# Reading a minibinder's interface with Neurexin-4

On the F5/8 type C domain of Drosophila melanogaster Neurexin-4, a patch of strands and loops presents aromatic, aliphatic and charged side chains. A 90-residue minibinder covers this surface with its first helix, three strands and nearby loops.

Target sequence: CNQPLMERAVLTATSSLTERGPDKARLNGNAAWTPVENTYNHFLTLDLGDPRMVRKIATMGRMHTDEFVTEYIVQYSDDGEFWRSYVNPTSEPQMFKGNSDGNSIHYNVFEVPIIAQWVRINPTRWHDRISMRVELYGC

Starting binder: MSTKERFKKIAKVFESVFGAGYLVVEAVSPEGILSIFAYKDPDTKIRVDLVLEGDTIVYIIREGPPREIRFSEENIRALAEEVKRILDAL

Backbone model:
């Protein structure tokens, strides 16, 4: 239960710069998703098509740049409308460490797997500009 | 209106009141507690815990005393506006 999950996923986002849309957020791409504004309340939504068990997430920044997300929250939903945050043991949103450069991959494991069709990533800290590539793993 | 639908309405009103520039996120415990976390920046946040008891929302802002409002959009909006004022003062 460690397969890439996003091959057939529909990716959407709150906003994006030209040529930096959600379709550019796939991990094996040479660009990234970048929202129009470098602020809170921007997210990348991953519609997996069916409920999946999600065990791990990988992130990268924008290749050959200093634009990357350093911290993010993960949310998930059963209906695409009501979103719950992945929480730590004290029932607060888990702040996941993100990237430290634009090129390197960073992994985070969900100790309690997410079971959902919709997953979204909400950047909370970044260097220079929010820019993100992502993959989910599970079954 | 189911519990999930009522939680969704509460969450939507909070998100609307806070608007752009804030991060508002939600969690639901196994015991049926809705927790709303609002951030004005990565280091500054406020937590509200809510439960539904019939038509009443029983809630706690941060670690304050329990309070009650009747479930309505008007009352939820007033609660969210109070929470935003507290967050903005932090």
């Amino acid at each position: 239960c460690n397969q890439p999950l996003m091959e057939r996923a529909v990716l959407t986002a709150t906003s994006s710069l030209t040529e930096r849309g959600p379709d550019k957020a796939r991990l094996n791409g040479n660009a990234a998703w970048t929202p129009v504004e470098n602020t809170y309340n921007h997210f990348l939504t991953l519609d997996l098509g069916d409920p999946r068990m999600v065990r791990k997430i990988a992130t990268m920044g924008r290749m050959h740049t200093d634009e990357f997300v350093t911290e993010y929250i993960v949310q998930y939903s059963d209906d695409g409308e009501f979103w719950r945050s992945y929480v730590n043991p004290t029932s607060e949103p888990q702040m996941f460490k993100g990237n430290s450069d634009g090129n390197s991959i960073h992994y985070n494991v969900f100790e309690v797997p997410i079971i959902a069709q919709w997953v979204r990533i909400n950047p909370t800290r970044w260097h220079d500009r929010i820019s993100m590539r992502v993959e989910l793993y599970g079954c | 209106m189911s519990t999930k639908e009522r939680f969704k309405k509460i969450a939507k009103v909070f998100e609307s009141v806070f608007g752009a520039g804030y991060l508002v996120v939600e969690a639901v415990s196994p015991e049926g507690i809705l927790s709303i976390f609002a951030y004005k920046d990565p280091d500054t946040k406020i937590r509200v815990d809510l439960v539904l008891e019939g038509d009443t929302i029983v809630y706690i802002i941060r670690e304050g005393p329990p309070r009650e409002i009747r479930f309505s959009e008007e009352n939820i909006r007033a609660l969210a506006e109070e929470v935003k004022r507290i967050l903005d003062a932090l």

All structures and outcomes here come from computation, and none has been checked by experiment. Each mutant is built on the running best, initially the starting binder, and its swaps carry forward only if it takes over that place.

## The rim near the target's Arg125 and Ser91

The first mutant changes aspartate 43 to glutamate, in a binder loop where the aspartate forms a salt bridge with the target's Arg125. Predicted binding holds steady versus the running best. Glutamate makes the same bridge, so the loop seems to accommodate the extra length. Asp43 stays.

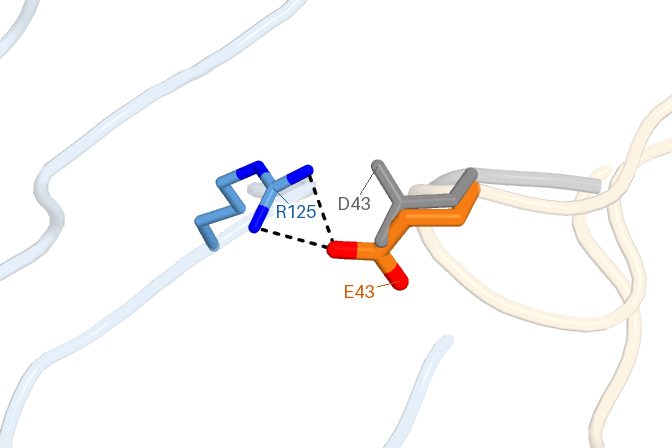
Aspartate 43 to glutamate beside the target's Arg125, with the old side chain gray, the new one orange and the target residue blue. Throughout, dashed lines are the polar contacts of just the one model drawn; the discussion ignores those that don't recur across predictions.

Next comes serine 35 to lysine, at a second-strand position with no lasting target contact. The swap has a roughly neutral influence on modelled binding and is not kept. Lysine reaches the target's Ser91, but that contact apparently adds little.

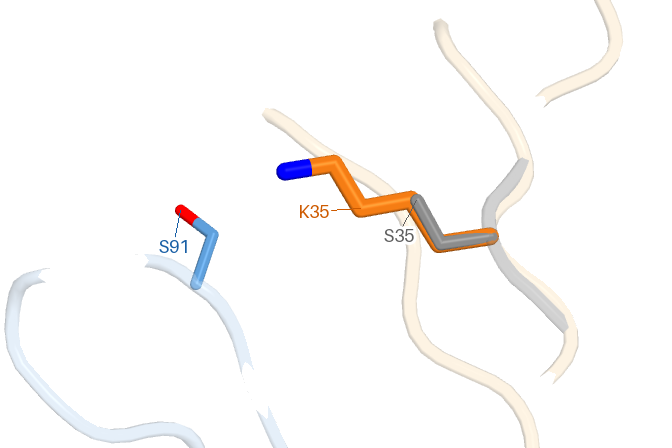
Serine 35 to lysine, with the target's Ser91.

Three swaps arrive together: lysine 4 to phenylalanine, tyrosine 39 to leucine and aspartate 43 to glutamine. Lys4, on the first helix, pairs with the target's Asp79; Tyr39, on the second strand, rests against its Tyr40 and Met95; Asp43 bridges to its Arg125. Predicted affinity falls sharply. Phe4 lies against the target's Asp79 and Phe82, Leu39 retains Tyr40 but loses Met95, and Gln43 hydrogen-bonds to Arg125. The lost salt bridges and the lost ring at position 39 could each contribute.

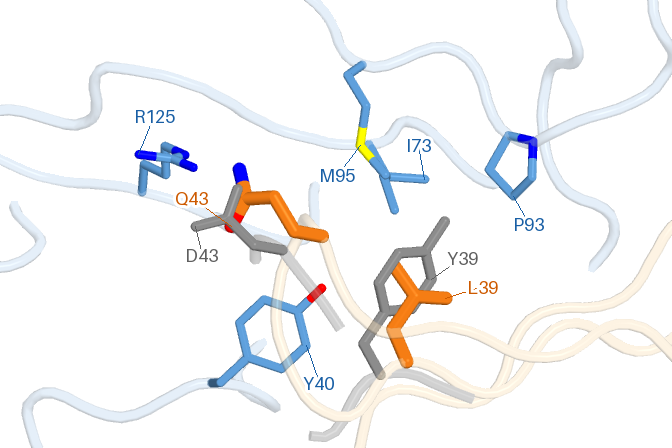
Tyrosine 39 to leucine and aspartate 43 to glutamine, with the target's Tyr40, Ile73, Pro93, Met95 and Arg125.

## The strands over the target's Pro93

The swap of valine 25 to glutamine alters a first-strand residue that touches the target's Pro93. Computed binding deteriorates versus the running best. Yet glutamine keeps that contact, reaches the target's Ile73 and Gln75, and hydrogen-bonds to Gln75 and Ser85. Perhaps those bonds do not repay the cost of taking an amide out of water.

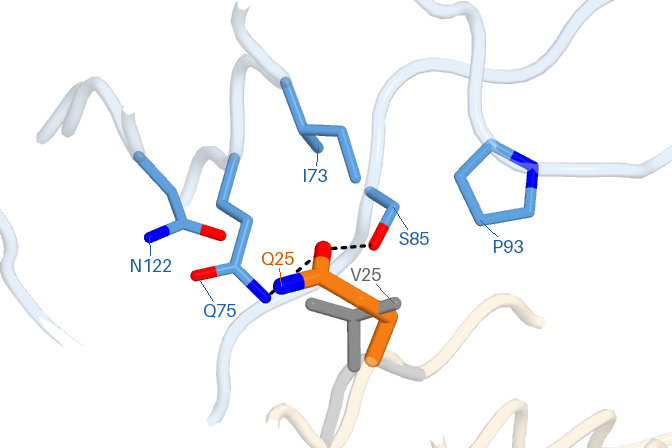
Valine 25 to glutamine, with the target's Ile73, Gln75, Ser85, Pro93 and Asn122.

Another mutant combines valine 25 to leucine, aspartate 43 to glycine and, on the third strand, lysine 45 to tyrosine. The old residues engage the target's Pro93, Arg125 and Glu92, respectively. The combination is about neutral for predicted binding and is not kept. Leu25 adds contacts with the target's Ile73 and Gln75, while the salt bridges from positions 43 and 45 disappear. Gains may offset losses, or those bridges may matter little.

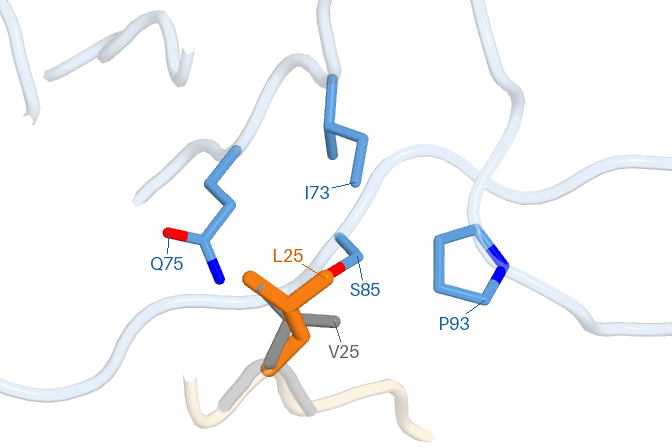
Valine 25 to leucine, with the target's Ile73, Gln75, Ser85 and Pro93.

The next set is alanine 11 to histidine, glycine 21 to histidine and phenylalanine 37 to arginine. Helical Ala11 meets the target's Phe82, loop residue Gly21 grazes its Tyr40, and second-strand Phe37 covers its Glu92 and Pro93. Expected affinity drops steeply, and the binder can no longer be placed reliably. Crowding by histidine or replacing a hydrophobic ring with a charge could be responsible, but the swaps cannot be separated.

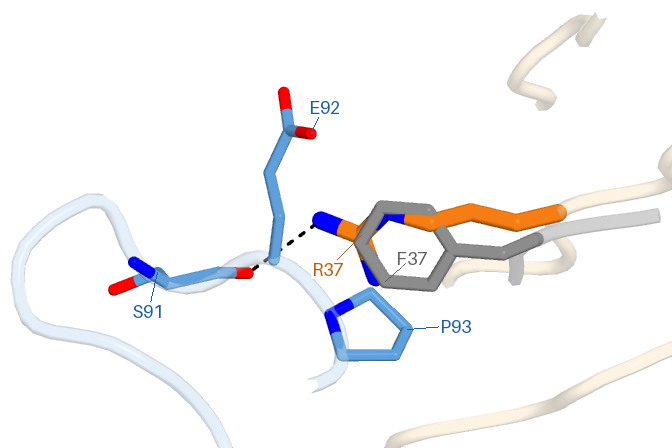
Phenylalanine 37 to arginine, with the target's Ser91, Glu92 and Pro93.

On the third strand, arginine 47 to threonine replaces a side chain that only brushes the target's Thr90, Ser91 and Glu92. Predicted binding improves, and this mutant becomes the running best. Threonine has no persistent target partner, so contacts do not explain the gain. Its beta-branched shape may suit the strand.

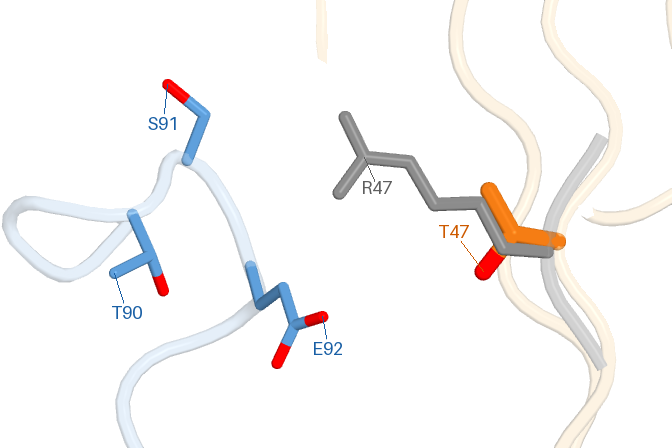
Arginine 47 to threonine, with the target's Thr90, Ser91 and Glu92.

## Around the target's Tyr40

With Thr47 in place, a mutant joins alanine 20 to glycine, glycine 21 to asparagine and tyrosine 39 to phenylalanine. The loop residues Ala20 and Gly21 lightly touch the target's Asn41 and Tyr40, respectively, while Tyr39 sits against its Tyr40 and Met95. Together the swaps disfavor modelled binding. Phe39 contacts the target's Tyr40, Pro93 and Met95, and the Gly20 backbone bonds to Asn41, but the binder loses a hydrogen bond to Ser85 and its Pro42 contact with Arg125. Either the altered loop or the missing hydroxyl might account for the decline.

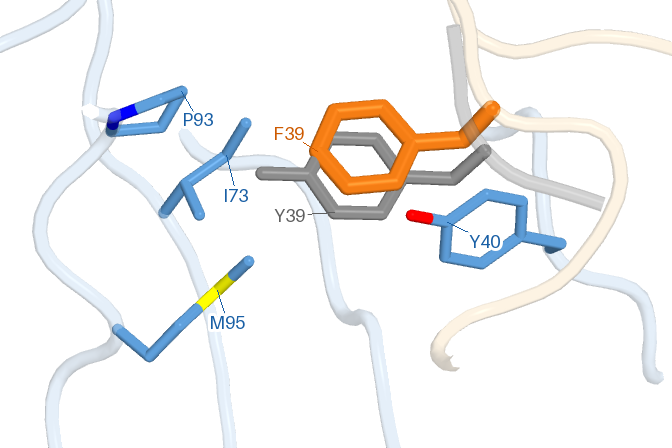
Tyrosine 39 to phenylalanine, with the target's Tyr40, Ile73, Pro93 and Met95.

Tyrosine 39 to arginine, made alone, replaces that same ring beside the target's Tyr40 and Met95. Predicted affinity decreases greatly, and no dependable bound arrangement emerges. A flexible, charged side chain is probably a poor match for this largely hydrophobic patch.

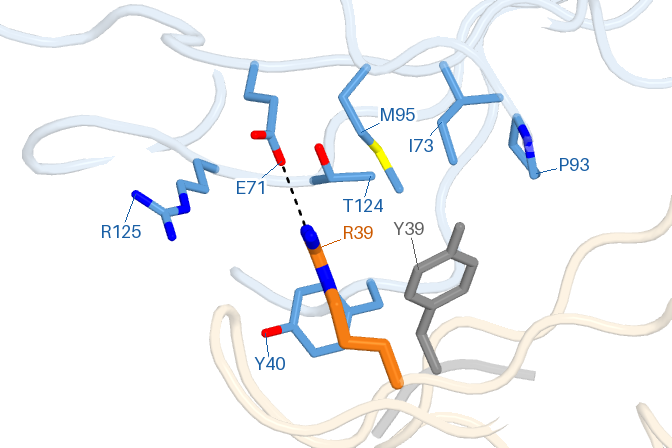
Tyrosine 39 to arginine, with target residues including Tyr40, Ile73, Pro93, Met95 and Arg125.

Farther along the second strand, aspartate 41 to glutamate lengthens a residue that skims the target's Tyr40. Computed binding deteriorates severely versus the running best. Glutamate makes the same faint contact, while elsewhere the binder's Lys8 loses the target's Asp79 and Phe82. The local contacts offer no explanation, though the distant changes suggest that the binder shifts.

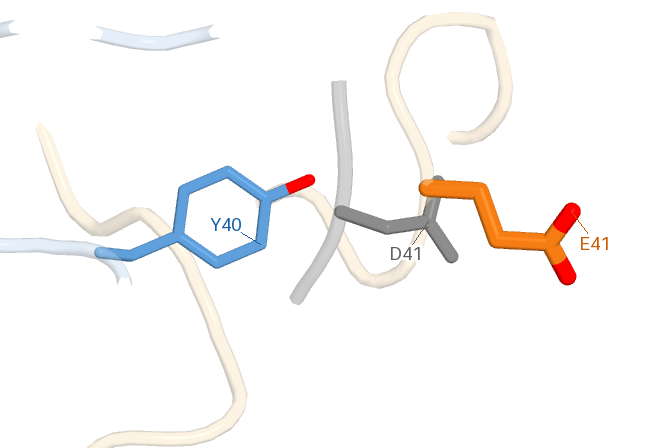
Aspartate 41 to glutamate, with the target's Tyr40.

## The sheet beside the target's Ser85

One mutant carries glutamate 26 to valine, phenylalanine 37 to glutamine and tyrosine 39 to arginine. First-strand Glu26 bonds backbone to backbone with the target's Ser85, and the two rings cover its Glu92, Pro93, Tyr40 and Met95. The set strongly disfavors predicted binding, leaving the binder's placement uncertain. Arg39 has that effect alone, so the other swaps cannot be judged here.

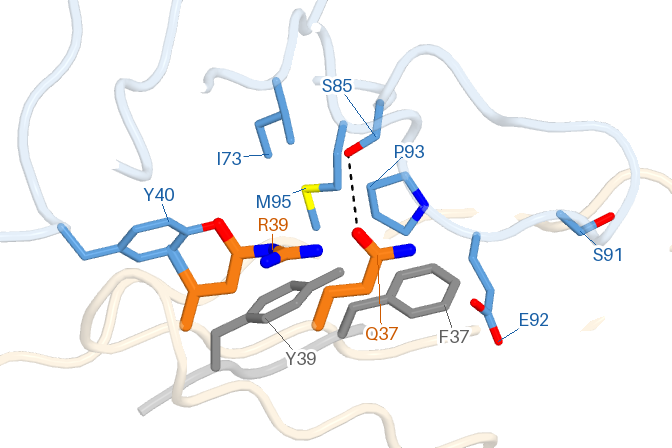
Tyrosine 39 to arginine and phenylalanine 37 to glutamine, with target residues including Tyr40, Glu92, Pro93 and Met95.

Valine 25 to alanine shortens a side chain that, in the running best, touches the target's Gln75 and Pro93. Expected affinity increases, making this the new running best. Alanine only grazes the target's Ile73, Gln75, Ser85 and Pro93, while the binder's Leu23 gains contact with Ile73. A small residue may let the strand settle more comfortably, although leucine is tolerated here alongside other swaps.

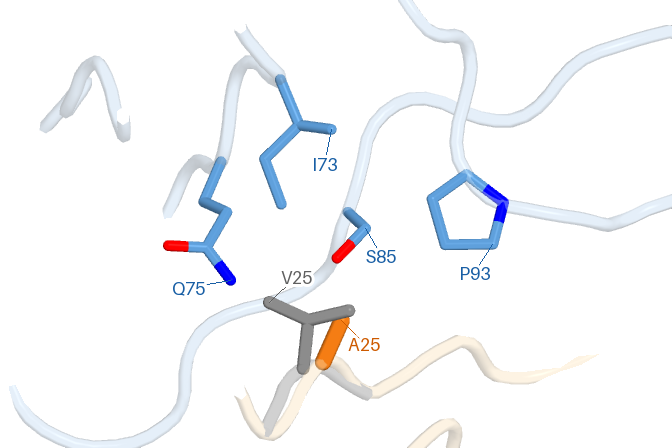
Valine 25 to alanine, with the target's Ile73, Gln75, Ser85 and Pro93.

Serine 35 to arginine revisits a position still without a stable target partner. Modelled binding deteriorates markedly versus the running best. Arginine meets the target's Ser91, as lysine does harmlessly in an earlier background, so neither that contact nor charge alone explains the drop. The binder's Lys4 now lies near the target's Arg84, which may add repulsion.

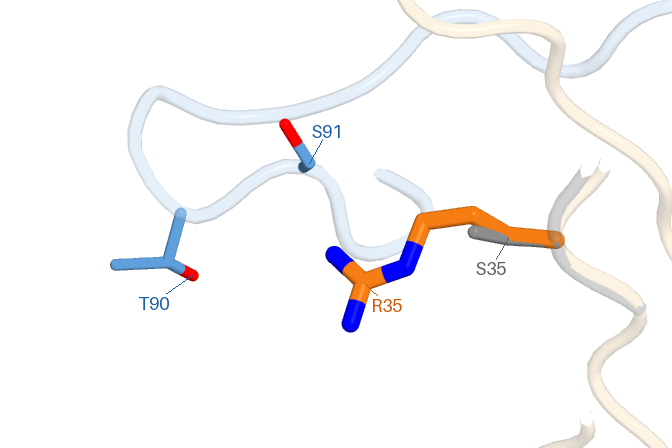
Serine 35 to arginine, with the target's Thr90 and Ser91.

## The first helix and the target's Phe82 loop

Next are lysine 4 to tyrosine, glutamate 26 to alanine and leucine 90 to lysine. Lys4 now only brushes the target's Asp78 and Asp79, Glu26 hydrogen-bonds to its Ser85, and terminal Leu90 has no lasting target contact. The swaps favor predicted binding, and all three enter the running best. Tyr4 hydrogen-bonds to the target's Asp79 and lies against both Asp79 and Phe82. Ala26 preserves the backbone pairing with Ser85, and Lys90 remains unengaged. Tyrosine's ring and hydroxyl plausibly suit this aromatic, acidic loop, but no mutant isolates their contribution.

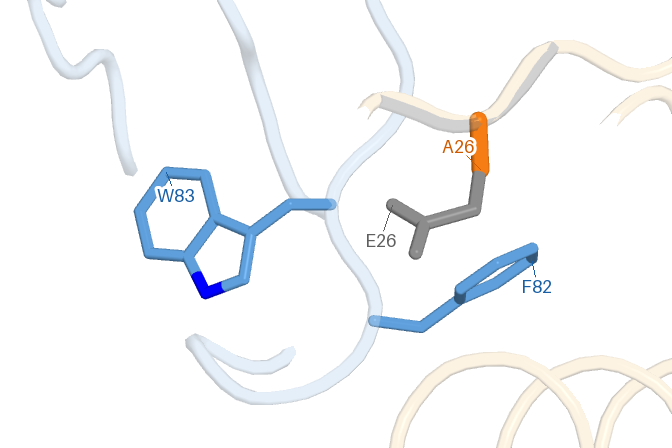
Glutamate 26 to alanine, with the target's Phe82 and Trp83.

Threonine 3 to alanine changes a helix residue with no regular target partner. Predicted affinity is maintained, and Thr3 stays. Alanine also makes no steady contact, consistent with a position outside the interface.

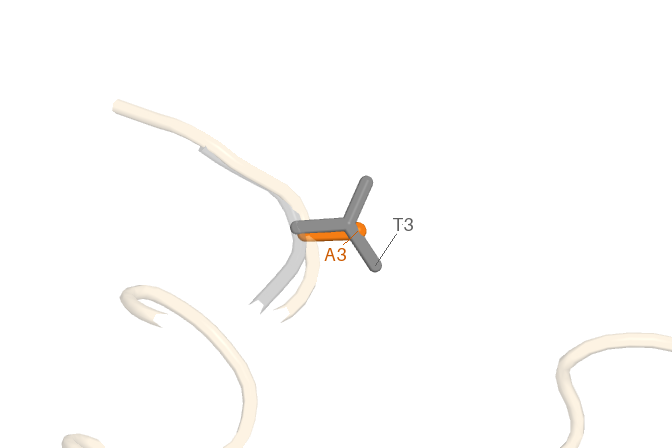
Threonine 3 to alanine, with no target residue near enough to draw.

## The whole interface

The overall best design carries lysine 4 to tyrosine, valine 25 to alanine, glutamate 26 to alanine, arginine 47 to threonine and leucine 90 to lysine. Its predicted binding is far better than the starting binder's, and its interface is modelled with confidence.

Final binder: MSTYERFKKIAKVFESVFGAGYLVAAAVSPEGILSIFAYKDPDTKITVDLVLEGDTIVYIIREGPPREIRFSEENIRALAEEVKRILDAK

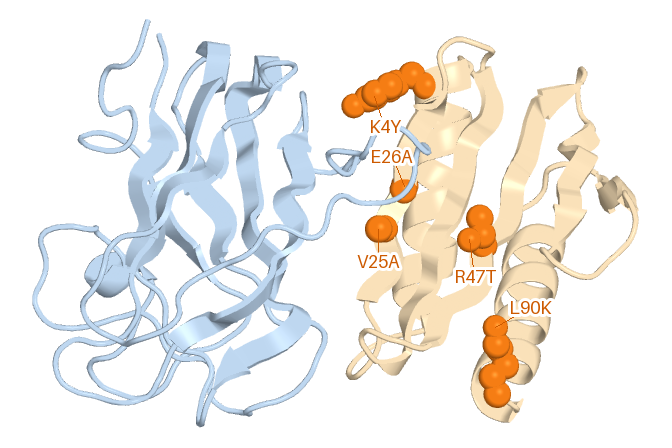
The final complex, with the target pale blue, the binder pale orange and side chains that differ from the start as orange spheres.

The predictions favor a helix that surrounds the target's Phe82, here with Tyr4, Phe7, Lys8 and Ala11, helped by Val28 from the sheet. Complementary charges border the interface: the binder's Lys8 pairs with the target's Asp79 and Glu81, Lys12 with Glu81, Glu15 with Arg120, Asp43 with Arg125 and Lys45 with Glu92. The bridges from positions 43 and 45 appear negotiable.

On the binder's sheet, the favored design has Phe37 over the target's Glu92 and Pro93, Tyr39 against its Tyr40, Pro93 and Met95, and hydrophobic Leu23 against its Tyr40, Ile73 and Asn122. Alanine suits binder position 25 and threonine position 47, while position 26 holds the target's Ser85 through its backbone. The predictions argue against arginine at binder positions 35 and 39, glutamine at 25 and glutamate at 41, even where the longer side chain adds contacts.